Researcher: The target is a Vps16 C-terminal domain-containing protein from Saprolegnia, possibly just one domain of it.

Target: MSAPSVTVLTQADLLRTVLSYQQGVPMAVGLACQRYRRHLGHVSQKAHPEVTHLIATPARFHGFVLSKLVQHRDVTTALALLATFSDATTLKLPRVKQKYTYTMDYAARARSLPLLKELHARRLGSCSNAALDAAAANGDVAILEFLHANTYQRCTQKGLAAARRNKHLDVVALLEERRDRCRETTSHEISGAQFGFAAPCIVQ

Starting minibinder: GSLSLEEKLEAVRELKKILEKVNAIKDDDAADKALEEGLKELFKGMSKDEGIAIVVAQAKQDENLQQNSQIAYRWVRENLN

Predicted structure:
């Protein structure tokens, strides 16, 4: 077979790829993985030594792709990727930078409780106070309640102020009630409150 | 509580050492294993409430360790009584 056989194999491969992508969710995941693999292939390893770590296993690469999809608020593709690589042996977050570990902040900014729940359930990152501030600013009571129940992170005065400015009165009531209840329980009933052992109600 | 204030403060210092050691480990699998082993040893015999208080106190002091502090928080909630 001459050069035409290479063209035929290339066309068959392209057709198979197009037919696979027409099925939806697997195609979006495949395209995202292809894009980031190509991107990492163009990066100088001397300038970016973390690239070797990111491609060391498929699980780390898929975790890198997930972190990028979440960071860019592509909730639909992120959820599809999580469904495609459904266990820890197929998907694991890299530890190379803190931005890859605060996936839950981006899920809260994207206003997606399903993504937030999935990231938390699979231990695919964590959050900062920014997640709660974003949920407060957006009026997302369900996200706030989830974060209050599952993390020690708390809304700051910035988030409460934003909820007031944006007239999310249910969020304001929730945050003020929680602050009042927590201040009541941090009177000297809790050993070590003066040394910082008590959980903060709203961070200053 | 069964732990004195000084015992709690010592536990906070020990937790910080564990999290700093784990944070310096570059291999993710080795870091996960070291964290699990360190948490298991440190919190042996502690109640959930004591463990939570210690983790939160450590986290307030060391914002640079937040990723590992949140993992420790979850571990305490899931593994202590």

Where is the site?

Modeller: Mostly on target loops, including basic K92, R95 and R123 and aromatic Y152 and F197. Binder helix 2 faces K92 and R95, helices 1 and 3 meet F197, and helix 4 runs past R123 and Y152. Every structure and binding effect here is a computed prediction, not an experimental finding.

Researcher: Is R74->K, in binder helix 4, deleterious to binding?

Modeller: Yes, predicted to be deleterious. R74 lies against target H120 and hydrogen-bonds to its backbone, despite the like charge of nearby R123. Lysine touches H120 and A121 but loses the bond, probably keeping the repulsion with less compensation. R74 stays.

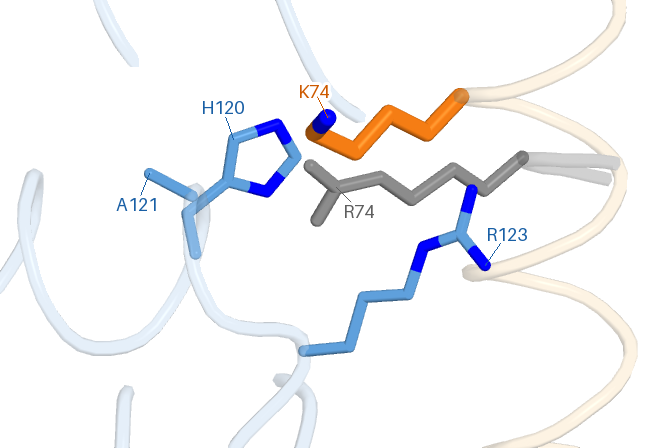
R74->K beside target H120, A121 and R123, with the old side chain gray, the new orange and the target blue. Here and below, any dashes link polar atoms that lie close in one sampled model; the description keeps to bonds found in a majority of the models.

Researcher: How does V56->L, in helix 3, affect the thermodynamic favourability of binding?

Modeller: It goes up in the prediction. Valine touches only target Y152; leucine also reaches F197, A198 and A199, while binder K60 gains packing against G196. The longer hydrophobic side chain seems to fill this space better. This variant becomes the incumbent, our best so far.

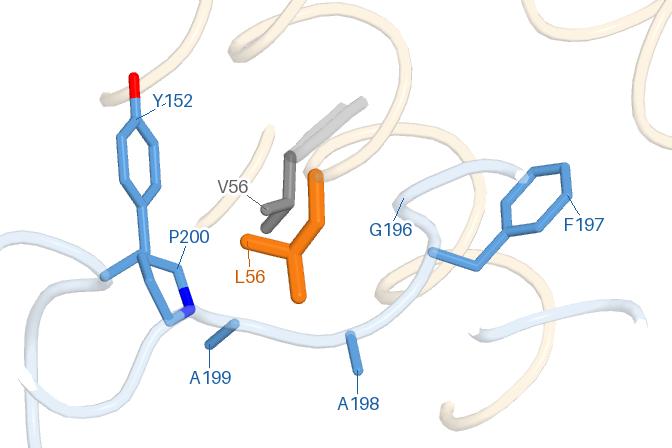
V56->L with target Y152 and G196 through P200.

Researcher: How would E20->K, N23->D and D28->T change engagement with the target?

Modeller: They leave predicted engagement about unchanged. Positions 20 and 23, in helix 1, make no lasting contact before or after. In helix 2, threonine rests against target R95 as aspartate does. None is kept.

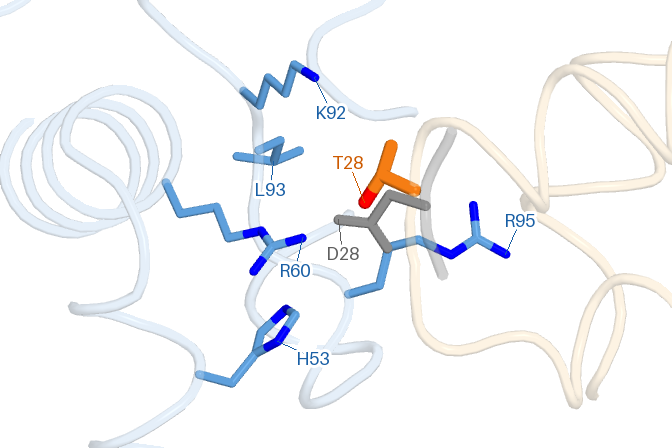
D28->T near target R60, K92 and R95.

Researcher: If built, would the E78->A variant beat the incumbent?

Modeller: Probably not; it is predicted to fall far short. Alanine removes helix 4's salt bridge to target R123, and no reliable complex emerges. That charge pair looks like an anchor.

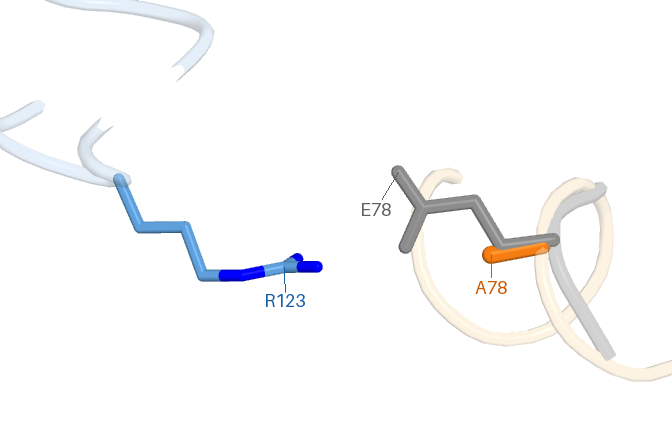
E78->A beside target R123, overlaid on the earlier pose.

Researcher: Does R74->P disrupt association?

Modeller: Yes, predicted association is severely disrupted, with no dependable placement. Proline cannot supply arginine's side-chain bond to target H120 and, lacking a backbone NH, may also distort helix 4.

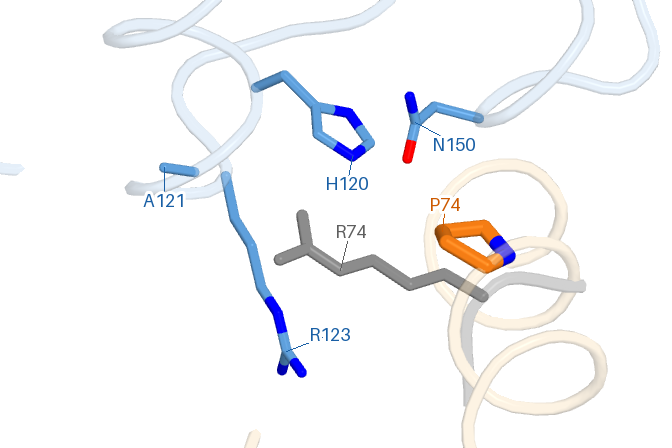
R74->P near target H120 and R123.

Researcher: Up, down or flat: how does L56->M affect binding?

Modeller: Down, as modelled. Methionine keeps target Y152 and reaches P200 but gives up F197, A198 and A199. Branched leucine apparently fits better than a flexible, unbranched chain, and it stays.

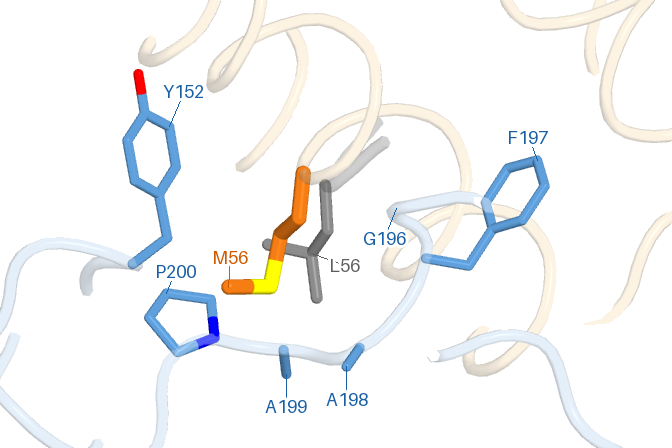
L56->M with target Y152 and G196 through P200.

Researcher: Are D28->T, D32->E and S69->A together deleterious?

Modeller: No, they are predicted to be advantageous, and the binder shifts. In helix 2, T28 hydrogen-bonds to target R95 and contacts Y100. Where D32 pairs with R95, the longer E32 pairs with K92 and bonds to Y100. A69, in helix 4, sits against Y152 as serine does.

The backbones of binder I25 and K26 gain bonds to R95, and that of N64 to K99, while V12, A53 and L56 leave F197. The polar network plausibly outweighs that loss, though no single mutation can be credited. All three enter the incumbent.

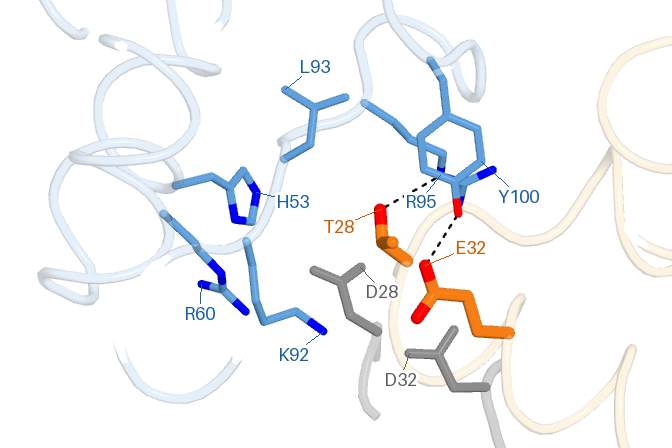
D28->T and D32->E with target K92, R95 and Y100.

Researcher: How does A69->L affect the favourability of binding?

Modeller: Computed favourability goes down. Leucine still meets target Y152, but the T28–R95 and N64–K99 bonds disappear, despite new contacts such as binder D29 pairing with R60. The extra bulk may nudge the binder out of register. Alanine stays.

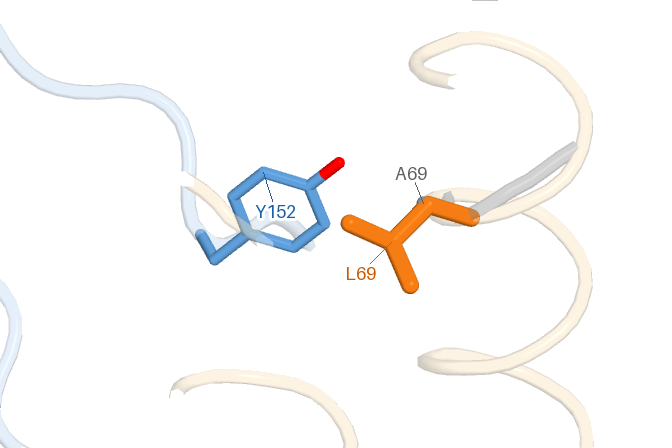
A69->L beside target Y152, with the old binder overlaid on the new pose.

Researcher: How would T28->D, Q66->V and R74->Q change engagement?

Modeller: They greatly weaken modelled engagement, and the pose shifts. D28 forms a salt bridge with target R95 but leaves Y100. In helix 4, V66 loses glutamine's bonds to Y152 and Q153, while Q74 keeps the H120 backbone bond. Binder E32 also loses Y100. The blame cannot be apportioned, and the incumbent stands.

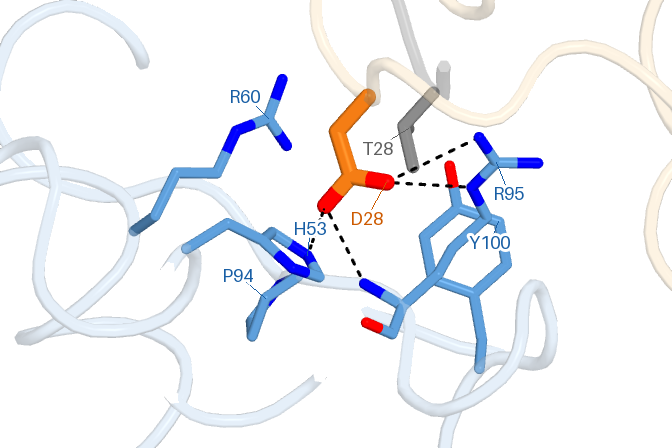
T28->D near target R60, R95 and Y100.

Researcher: Would an L56->Q variant outdo the incumbent?

Modeller: Probably not; it is expected to fall short. Leucine lies against target Y152, whereas glutamine only grazes it. A polar amide seems a poor substitute for hydrophobic packing on that ring.

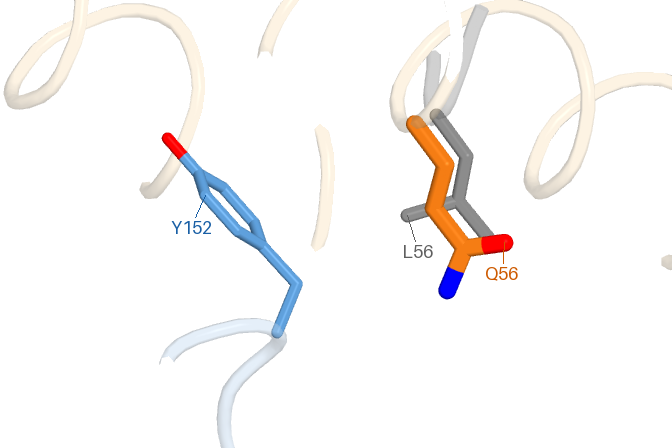
L56->Q beside target Y152.

Researcher: Do N64->A, Q70->N and R74->D, all in helix 4, disrupt association?

Modeller: Yes, severely in the prediction, and the binder sits differently. A64 loses the link to target K99, and D74 scarcely reaches H120. N70 keeps glutamine's bond to the C127 backbone and adds bonds to S126, Y152 and Q153, yet these do not rescue the variant.

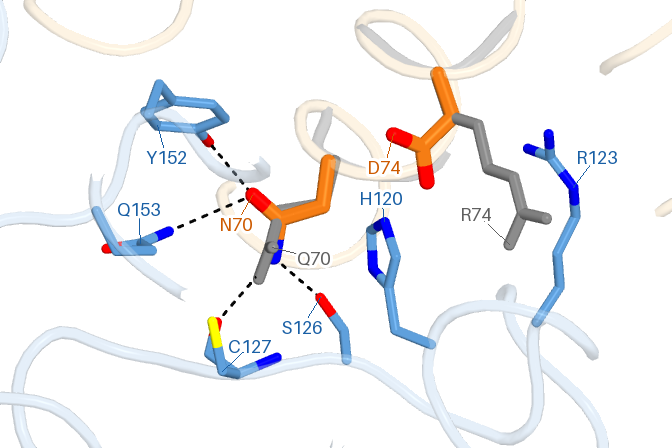
Q70->N and R74->D near target H120, C127 and Y152, with the old binder overlaid on the new pose.

Researcher: Up, down or flat for K26->P, R74->D and L80->F?

Modeller: Sharply down in the prediction, with placement uncertain. Proline could reshape the loop where K26 bonds to target R95, and aspartate is probably too short for arginine's role at H120. L80, at the binder's tail, has no persistent contact to lose. The effects cannot be separated.

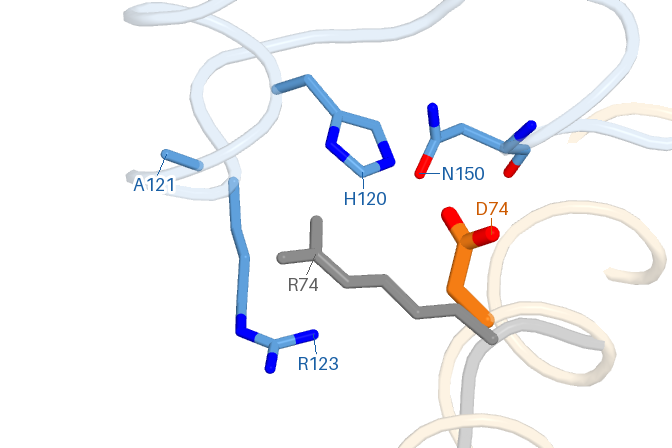
R74->D near target H120 and R123, overlaid on the earlier pose.

Researcher: Are K26->R, T28->I and E78->R deleterious?

Modeller: Yes, the set is predicted to be very deleterious, leaving no trustworthy pose. K26 meets target R95 through its backbone, which arginine could preserve, but isoleucine lacks T28's hydroxyl. R78 would face target R123 with a like charge, a plausible culprit given E78->A.

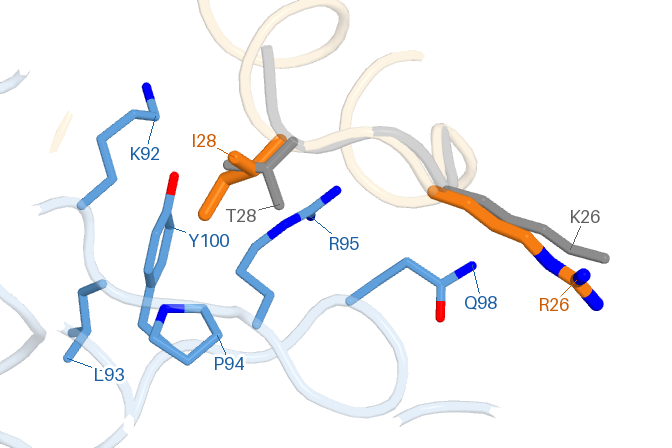
T28->I and K26->R near target R95 and Y100, overlaid on the earlier pose.

Researcher: What do Q66->E, Q70->E and Y73->P do to the favourability of binding?

Modeller: It goes far down as computed, without a convincing complex. The binder's glutamines bond to target Y152, Q153 and C127, and glutamate lacks their side-chain donors. Proline removes Y73's packing on T151 and Y152 and may kink helix 4. Any of these could contribute.

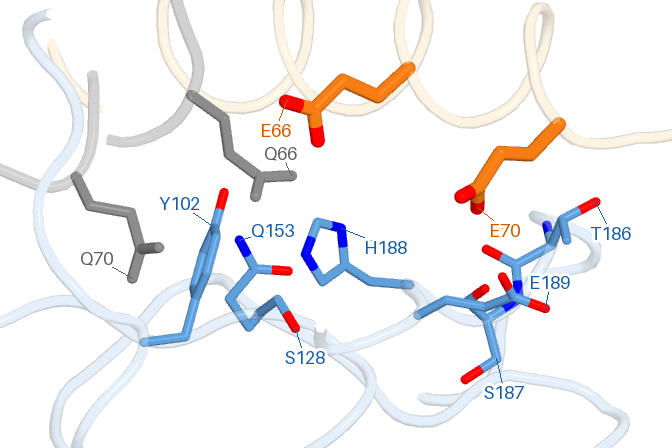
Q66->E and Q70->E near target Y102, S128 and Q153, overlaid on the earlier pose.

Researcher: How would D27->T, L56->K and A69->D change engagement?

Modeller: They weaken predicted engagement drastically, and no pose is reliable. Binder loop residue D27 only brushes target R60 and R95. L56 and A69 both contact Y152, so placing charges against that ring is the likelier problem.

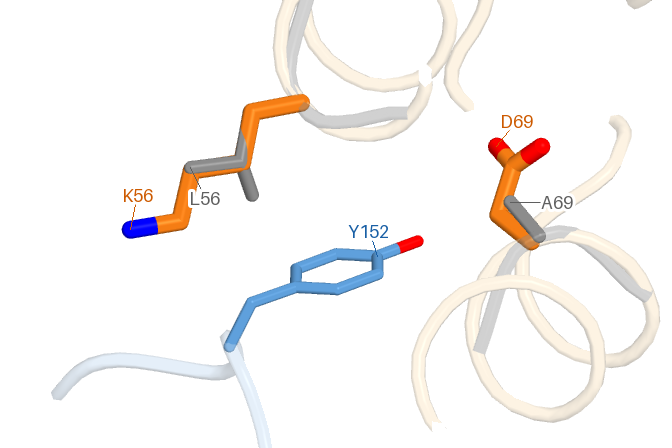
L56->K and A69->D beside target Y152, overlaid on the earlier pose.

Researcher: Would a variant with A24->S, E32->M and A59->L beat the incumbent?

Modeller: Probably not; it is predicted to fall far short, with no credible docking. A24, in helix 1, just skims target Q98. Methionine cannot replace E32's polar links to K92 and Y100, and leucine may crowd Y152 where A59 sits in helix 3.

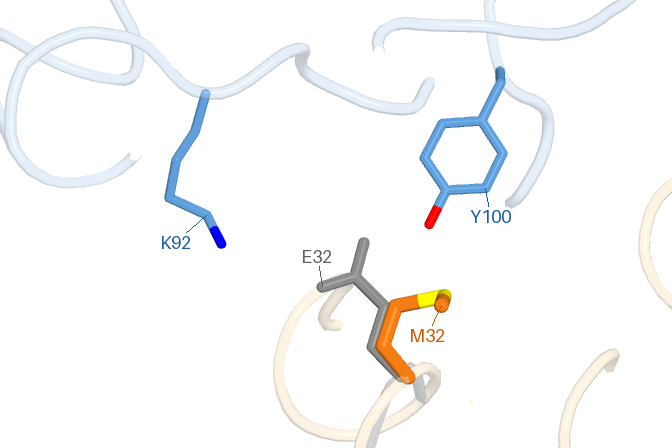
E32->M near target K92 and Y100, overlaid on the earlier pose.

Researcher: Does E32->A disrupt association?

Modeller: Yes, predicted association is severely disrupted, leaving the pose unresolved. This lone mutation removes the carboxylate linking target K92 and Y100, suggesting another anchor. E32 stays.

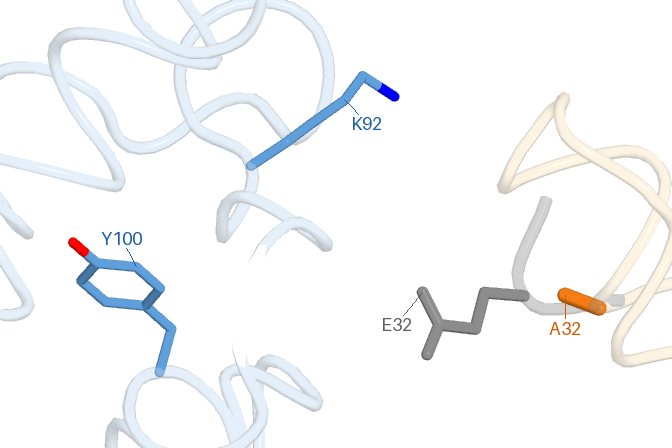
E32->A beside target K92 and Y100.

Researcher: Which design is best overall?

Modeller: The one carrying D28->T, D32->E, V56->L and S69->A. Its modelled interface is confident, and it is predicted to bind far better than the start.

Final sequence: GSLSLEEKLEAVRELKKILEKVNAIKDTDAAEKALEEGLKELFKGMSKDEGIAIVLAQAKQDENLQQNAQIAYRWVRENLN

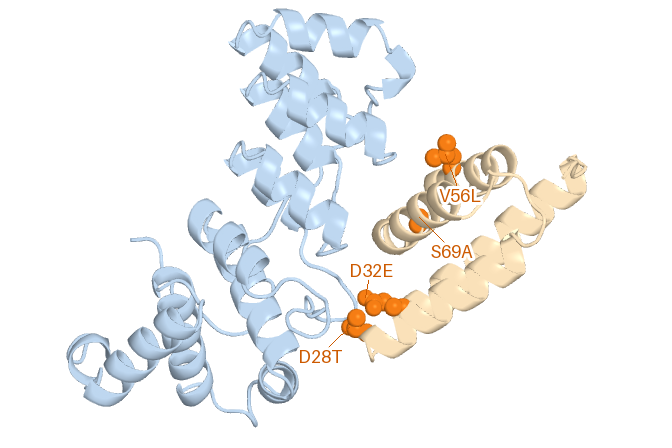
The final complex, target pale blue and binder pale orange, with side chains that differ from the start as orange spheres.

Researcher: What does this target want from a binder?

Modeller: The predictions favor acidic anchors at binder positions 32, facing target K92 and Y100, and 78, facing R123. They favor arginine at 74, bonding to the H120 backbone. Around target Y152, they prefer leucine at 56 and a small residue at 69. Binder T28, A59, Q66, Q70 and Y73 also contribute contacts, but they change only in combinations, so their individual importance is less certain.

The predictions argue against removing either acid, putting proline in helix 4, adding bulk at 69, or placing a polar or charged side chain at 56.